# Exploring a nanobody interface on a bifunctional RNase H/acid phosphatase

The target comes from a bifunctional RNase H/acid phosphatase of Pseudomonadota and may represent just one domain. Its binding site combines a strand, a helix and nearby loops. The binder is a 125-residue nanobody.

Target sequence: MPRLFLVRHAEPATSWGGEALDPGLSDLGREQAEAAAKSLSAIGNLAVVSSPMLRCRETAAPYAALRGVAPRIEPRVSEVVAPASVQDRRNWLRETFPWDDGVVRRQWNDVAEDLRAWREACGAALREMTTDTVVFTHFIAINAIVSAASKSAETIVFRPAHCSITELELASTGLRVVRLGGEMRSADVR

Starting nanobody: DVQLVESGGGLVQPGGSLRLSCAASGRTFSKRIIGWFRQAPGKAREFVVAIYGSIRVDDAVSLEGRFTISRDNAKNTVYLQINSLRPEDTAVYYCASTREGYTYLLLEPSDVAYWGQGTLVTVSS

Computed backbone of the complex, before any changes:
Amino acid sequence: MPRLFLVRHAEPATSWGGEALDPGLSDLGREQAEAAAKSLSAIGNLAVVSSPMLRCRETAAPYAALRGVAPRIEPRVSEVVAPASVQDRRNWLRETFPWDDGVVRRQWNDVAEDLRAWREACGAALREMTTDTVVFTHFIAINAIVSAASKSAETIVFRPAHCSITELELASTGLRVVRLGGEMRSADVR
Amino acid sequence: DVQLVESGGGLVQPGGSLRLSCAASGRTFSKRIIGWFRQAPGKAREFVVAIYGSIRVDDAVSLEGRFTISRDNAKNTVYLQINSLRPEDTAVYYCASTREGYTYLLLEPSDVAYWGQGTLVTVSS
Repeated sequence: MPRLFLVRHAEPATSWGGEALDPGLSDLGREQAEAAAKSLSAIGNLAVVSSPMLRCRETAAPYAALRGVAPRIEPRVSEVVAPASVQDRRNWLRETFPWDDGVVRRQWNDVAEDLRAWREACGAALREMTTDTVVFTHFIAINAIVSAASKSAETIVFRPAHCSITELELASTGLRVVRLGGEMRSADVR
Repeated sequence: DVQLVESGGGLVQPGGSLRLSCAASGRTFSKRIIGWFRQAPGKAREFVVAIYGSIRVDDAVSLEGRFTISRDNAKNTVYLQINSLRPEDTAVYYCASTREGYTYLLLEPSDVAYWGQGTLVTVSS
């Protein structure tokens, strides 16, 4: 049965050009990505899949180089997209996916149908994998997958840190959560 | 320090249902993995199911979906609902807790920091 490893991308750049729509990694993010490559190498020879976002592709690069492969790009594990009608994307994210410590979580049945379909697409992408695989993806995508695998209705079930590694296995009965990646410290939420 | 007290065990007929409770005391209940193990006569303790927040993990293949874990944070209590009971489910059921910060949800006995005293479930044939 395939073992699947979800890695939240490393810290994105917040430099003077942090207004870019698809930033790459910060200097700390590059260090995190190198450390993640060492941890993943200790796990084994994994197929490499990445979200199309630059921060995920750059996080994947050190491990992919050690494996001598190019990551496969999987759009279904990309960042959640706000509806076109939304004017303030950051406010929409805070309202739709509250993640602060102590804050009541939104439920998947209370969000738009498109978001529930997106969540199902995230899960479907993982269920198609046939070998042990690492997937470089995003905070909300990891929660979409983990909540579905554990049959939780909450939109946010934990707060995976940058480059944390969450392990699942693809059993005959579906995805099962094996190990949670390390979580963000409460003081880091702003 | 965490104390765990199980209740709800007893004698049931095959096909019946039973709900076990695990009342926890001590700090940081919500930050620990809480789970259930069982030990049939002459066998090692085996993992049944665990919960962390709203994340649930069980041995779905061997349990066939008959075991459901839930929690009530206001009461610091975890429940195990056992349906369609079979004679092979006869065992002492132990509530278990990990240390704070432990992340591996498929628990083994060595991962457990605190055990309850156990509650006996007997399924008569």

Numbering is sequential, with no antibody scheme. Residues above 125 belong to the target, and lower ones to the binder unless stated otherwise. Initially, CDR2 rests against V146, S150, V157 and L180, while CDR3 pairs with the backbone at V178 and L180.

All structures and binding effects here are model predictions, not experimental findings. Each trial modifies the parent, the best design so far.

## Trial 1: R to M at position 56, L to Y at position 105

After these replacements, how well does the nanobody bind? Probably far less well: the model finds no reliable placement. In the parent, R56 only grazes S150 and K151, whereas L105 lies against V177 and L180 and pairs with V178's backbone. A larger, more polar tyrosine may disturb that fit, though either replacement could be responsible.

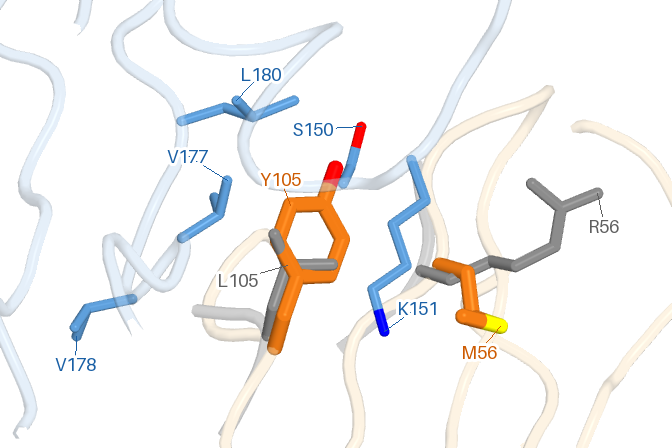
The replacements at 56 and 105 near target S150, K151, V177, V178 and L180, with old side chains gray, new ones orange and target residues blue. In every panel, a dashed line is a polar contact in that particular model; the text goes by what most predictions agree on, which may be fewer bonds.

## Trial 2: S to M at position 54, D to T at position 58

What does this pair do to binding? It is predicted to impair it. S54 hydrogen-bonds to S152 and E154; methionine, lacking a hydroxyl, keeps only a backbone bond to S152 and leans on E154 and V157. Position 58 stays peripheral, and T103 loses its bond to R179.

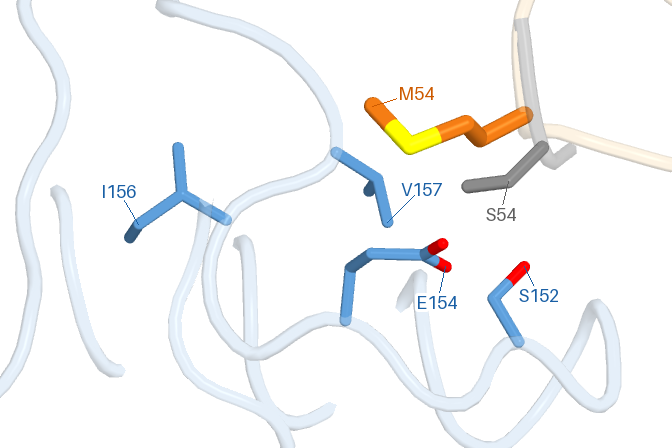
S to M at position 54, near target S152, E154 and V157.

## Trial 3: Y to I at position 104, L to N at position 106

Which binds more tightly, variant or parent? The parent, by a wide predicted margin. I104 retains tyrosine's contact with R179 but loses V178, and polar N106 scarcely reaches R176 and V178. CDR3 seems to cover the strand less well.

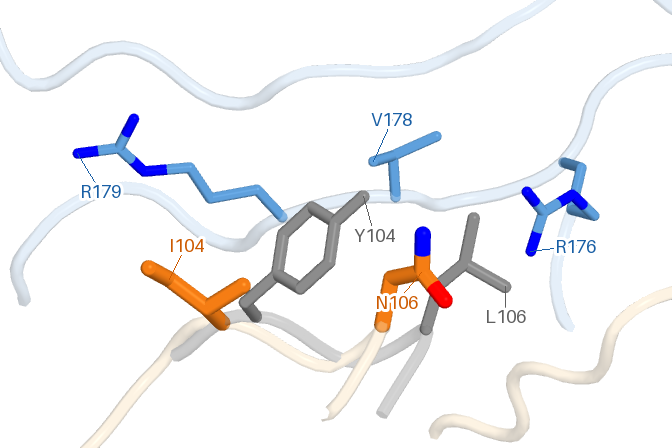
The replacements at 104 and 106 beside target R176, V178 and R179.

## Trial 4: T to S at position 103, L to F at position 106

Does binding get worse or better? Most likely neither. Serine keeps threonine's hydrogen bonds to R179 and L180, though not its packing against L180. F106 covers R176 and V178 as leucine does. The parent stays.

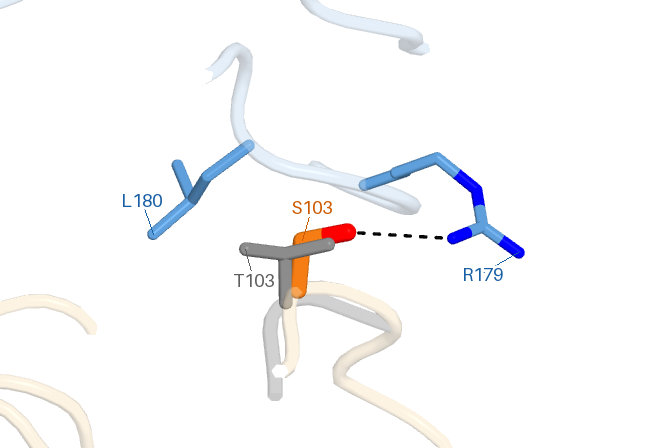
T to S at position 103, beside target R179 and L180.

## Trial 5: Y to L at position 102, Y to E at position 104

Is this an upgrade? No, it is a large predicted downgrade. E104 forms a salt bridge with R179, but both it and L106 lose V178, and T103 loses its R179 bond. Position 102 makes no lasting contact either way. Pairing opposite charges apparently does not offset these losses.

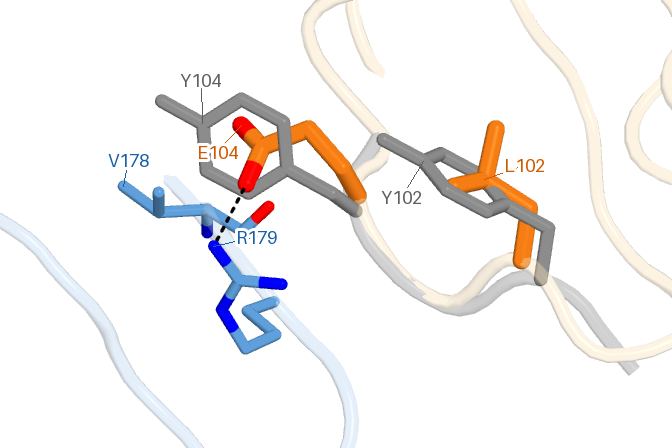
The replacements at 102 and 104, with target V178 and R179.

## Trial 6: I to L at position 55, L to K at position 106

How well does this variant bind? Probably less well than before. L55 keeps isoleucine's contacts with V146, S150, V157 and L180. Charged K106 leaves R176 and only brushes V178, making it the likelier cause.

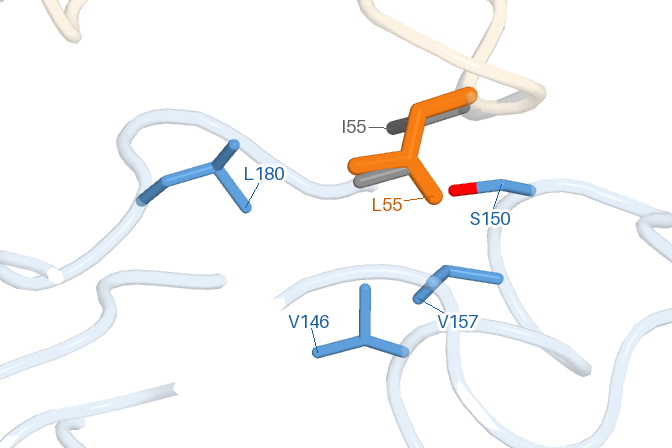
I to L at position 55, among target V146, S150, V157 and L180.

## Trial 7: L to N at position 106, E to D at position 108

What happens to binding here? The model says it weakens. N106 has no lasting contact, and V57 slips off R176 and V177. Position 108 stays clear of the target, again suggesting that the hydrophobic side chain at 106 matters.

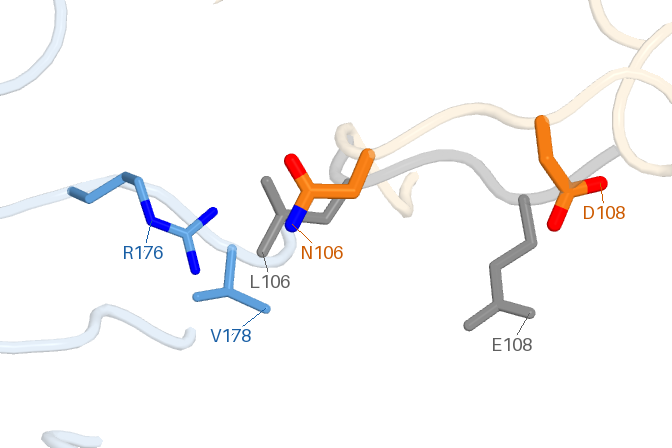
The replacements at 106 and 108, with target R176 and V178.

## Trial 8: V to S at position 57, Y to R at position 104

Does variant or parent bind more tightly? The variant is predicted to, and becomes the parent. S57 gives up valine's contacts with R176 and V177, and R104 lies against R179 despite their like charges. Y52 gains packing on E183, but L105 and L106 each lose a partner. Arginines can stack, yet these contacts do not readily explain the gain.

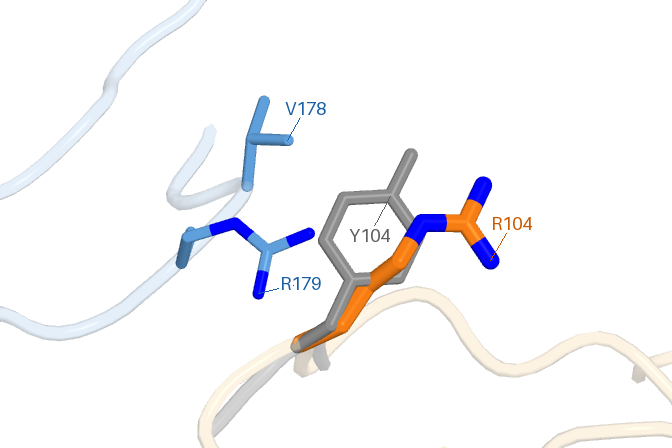
Y to R at position 104, beside target V178 and R179.

## Trial 9: I to S at position 55, T to V at position 103

Is binding better or worse with these replacements? Most likely much worse, with no dependable bound structure. Serine removes hydrophobic bulk from the patch around V146, V157, F158 and L180, while valine removes the hydroxyl available to bond with R179. Both losses could contribute.

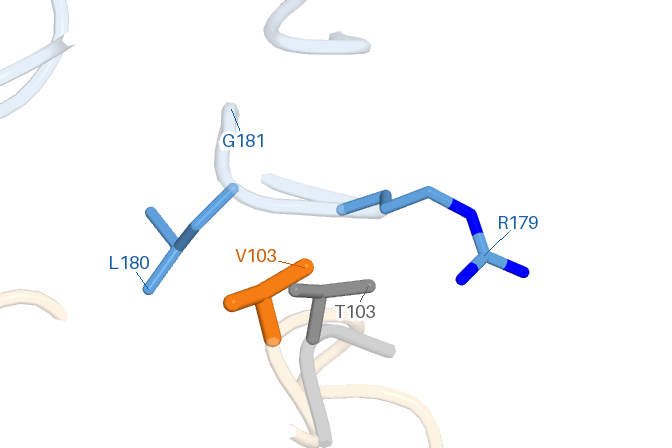
T to V at position 103, overlaid on the parent's pose near target R179, L180 and G181.

## Trial 10: S to T at position 54, D to N at position 58

Is this pair an upgrade on the parent? No, it is a predicted downgrade. T54 bonds to E154 but loses S152. Neutral N58 still lies against R176 but cannot keep the salt bridge that D58 makes with K151 in this parent.

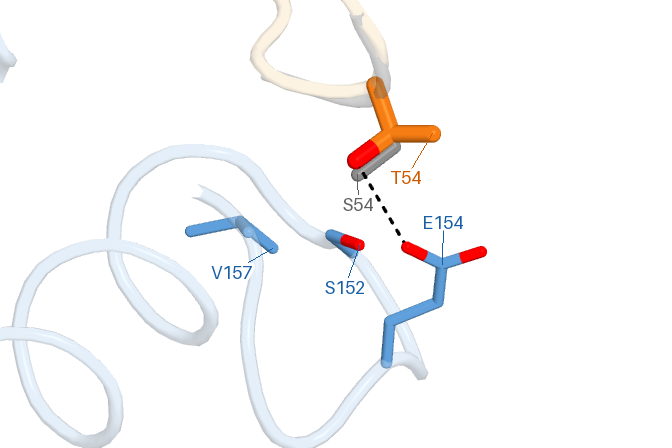
S to T at position 54, near target S152, E154 and V157.

## Trial 11: I to T at position 55, R to I at position 104

How does the nanobody bind now? Probably far less well, since the model cannot place it confidently. Threonine brings a hydroxyl to the hydrophobic patch that I55 covers, and isoleucine replaces the long arginine against R179. Their effects cannot be separated.

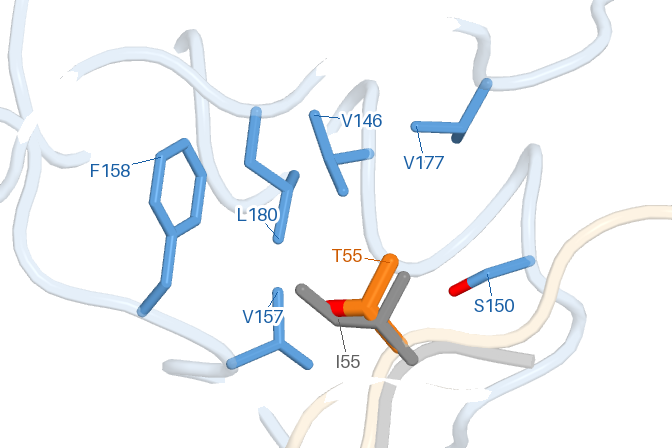
I to T at position 55, among target V146, V157, F158 and L180.

## Trial 12: I to R at position 55, D to Y at position 58

What do these replacements do to binding? They impair it severely in the prediction, leaving no trustworthy complex. Arginine's length and charge seem ill suited to the patch around V146 and L180. Tyrosine also removes the charge that pairs with K151.

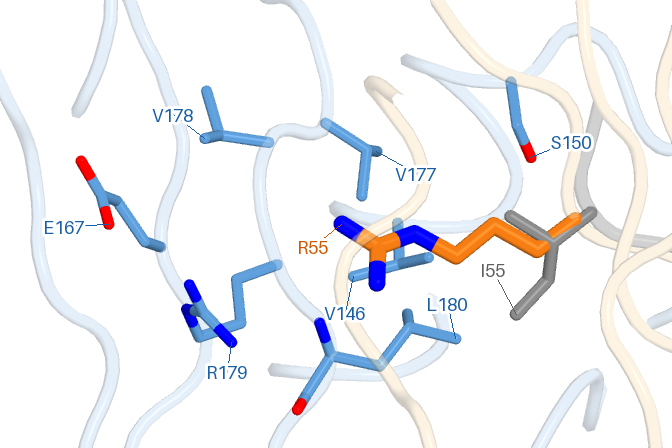
I to R at position 55, overlaid on the parent's pose near target V146, V177 and L180.

## Trial 13: S to Y at position 54, R to Q at position 104

Which holds the target more tightly? The parent is predicted to, by far. Y54 reaches E154, V157 and the target's R105 and keeps a backbone bond to S152, but loses the bond to E154. Q104 hydrogen-bonds to R179 instead of packing against it. As with methionine, bulk at 54 may be a poor substitute for a small hydroxyl.

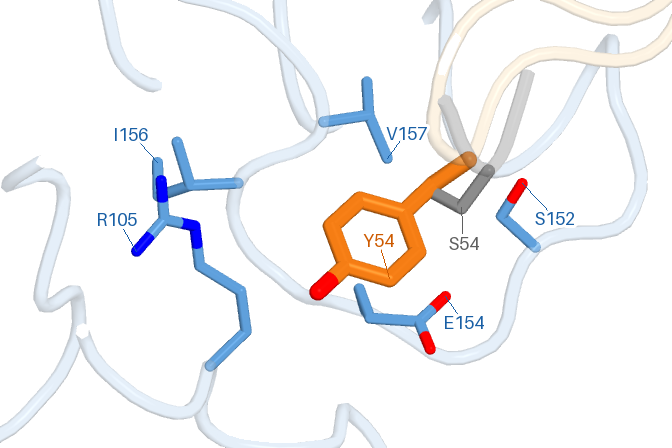
S to Y at position 54, near target R105, S152, E154 and V157.

## Trial 14: D to Y at position 58, Y to D at position 102

Does this pair make binding worse or better? Better, most likely, and it is carried forward. Position 58 trades its K151 salt bridge for a backbone hydrogen bond to R176. S57 now bonds to V177's backbone and L105 regains L180, while D102 has no lasting contact. Closer pairing with the strand may outweigh lost contacts at S150, K151 and E183. Y58's success here also points to R55 as the problem in trial 12.

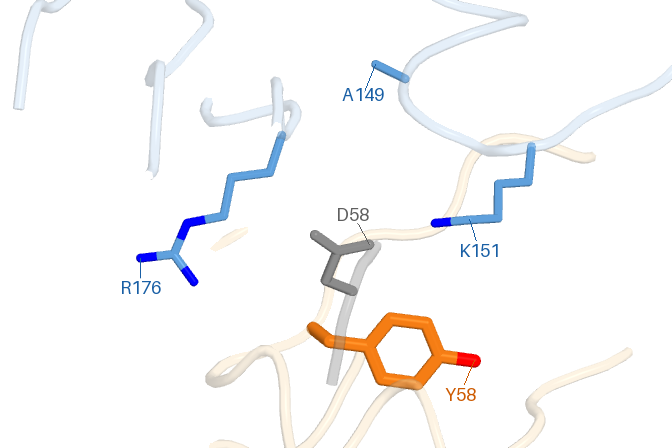
D to Y at position 58, near target A149, K151 and R176.

## Trial 15: R to Y at position 56, L to F at position 105

Are these replacements an upgrade? No, the model favors the parent. Y56 settles against S150, and F105 adds V177 while keeping leucine's contacts with V178 and L180. These added contacts do not explain the decline, although trial 1 also fares poorly with a ring at 105.

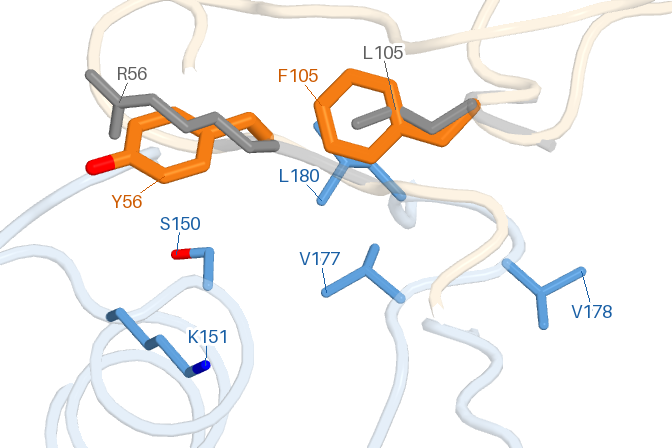
The replacements at 56 and 105, near target S150, K151, V177, V178 and L180.

## Trial 16: I to T at position 33, I to V at position 55

How well does it bind after this pair? Probably better than before, making it the new parent. Position 33, in CDR1, stays off the target. V55 loses F158 but keeps V146, V157, V177 and L180. D102 gains a salt bridge with R179, L105 reaches V177 and L106 reaches E169, although hydrogen bonds to S152, R179 and E183 disappear. A smaller hydrophobic side chain may let the loops settle differently.

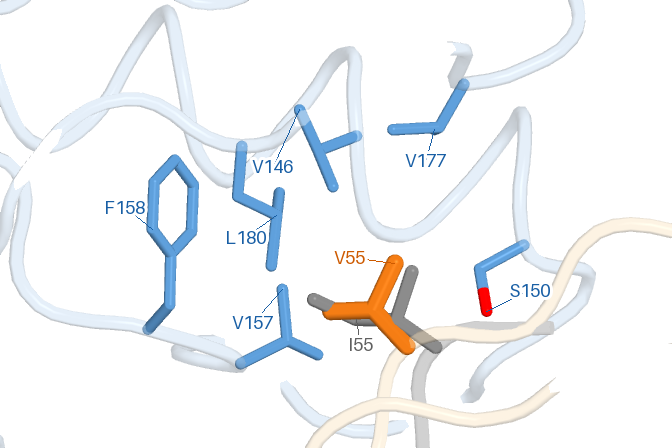
I to V at position 55, among target V146, V157, F158, V177 and L180.

## Trial 17: V to I at position 55, R to I at position 104

What is the effect on binding? It is predicted to weaken. I55 recovers F158, and I104 lies against R179 without arginine's like charge, so the contacts offer no clear reason. Isoleucine at 104 accompanies a decline each time it appears, though never as the sole replacement.

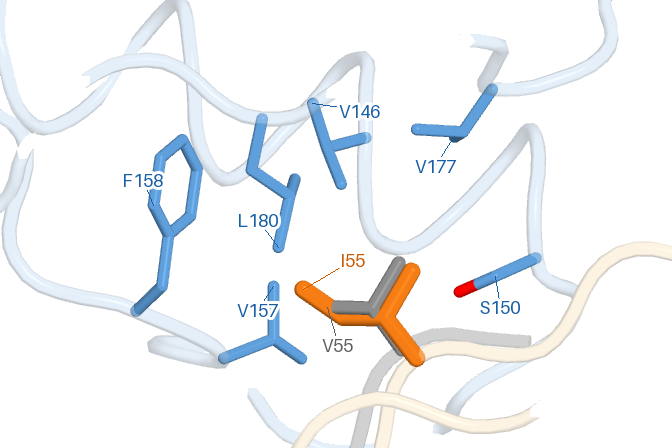
V to I at position 55, among target V146, V157, F158, V177 and L180.

## Trial 18: R to S at position 56, R to D at position 104

Which binds more tightly, this variant or its parent? Neither; they look equivalent in the model, so the parent stays. S56 adds a side-chain bond to S150, and D104 forms a salt bridge with R179. However, D102 loses its own bridge, D59 leaves R176 and framework V61 leaves T173. Gains and losses appear to cancel.

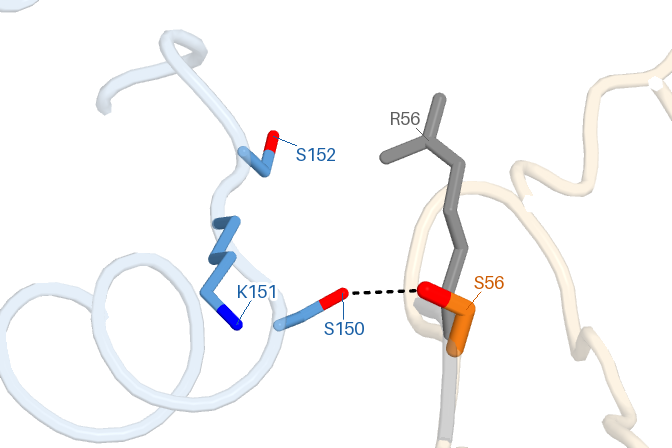
R to S at position 56, near target S150, K151 and S152.

## What this target wants from a binder

The best design comes from trial 16 and carries T33, V55, S57, Y58, D102 and R104. It is predicted to bind far better than the start, with a confidently modelled interface.

Final nanobody: DVQLVESGGGLVQPGGSLRLSCAASGRTFSKRTIGWFRQAPGKAREFVVAIYGSVRSYDAVSLEGRFTISRDNAKNTVYLQINSLRPEDTAVYYCASTREGDTRLLLEPSDVAYWGQGTLVTVSS

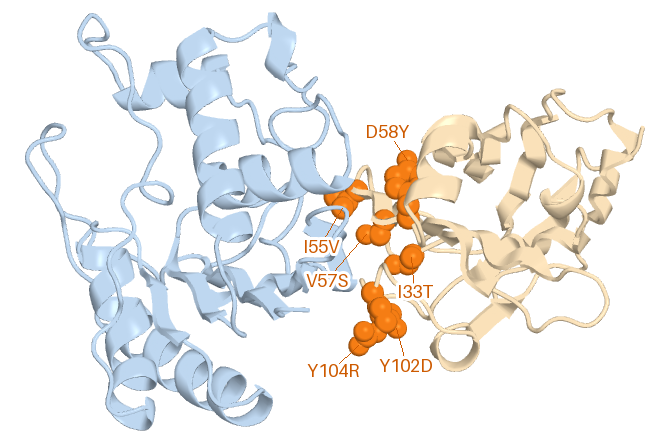
The final complex, with the target pale blue, the binder pale orange and side chains that differ from the start as orange spheres.

The predictions favor backbone hydrogen bonds along the target's R176 to L180 stretch, from positions 57 to 59 in CDR2 and 103 and 105 in CDR3. Around these, they favor a compact hydrophobic residue at 55, leucine at 105, and leucine or phenylalanine at 106. Serine suits 54, facing E154, and a small hydroxyl side chain suits 103. R179 accommodates R104 with D102 nearby, while framework V61 and E64 extend the interface to T173 and K151.

Because replacements come in pairs, individual preferences remain inferences. The predictions discourage polar or charged residues at 55 and 106, larger residues at 54, rings at 105 and isoleucine at 104. They also caution against judging a design by an added salt bridge alone.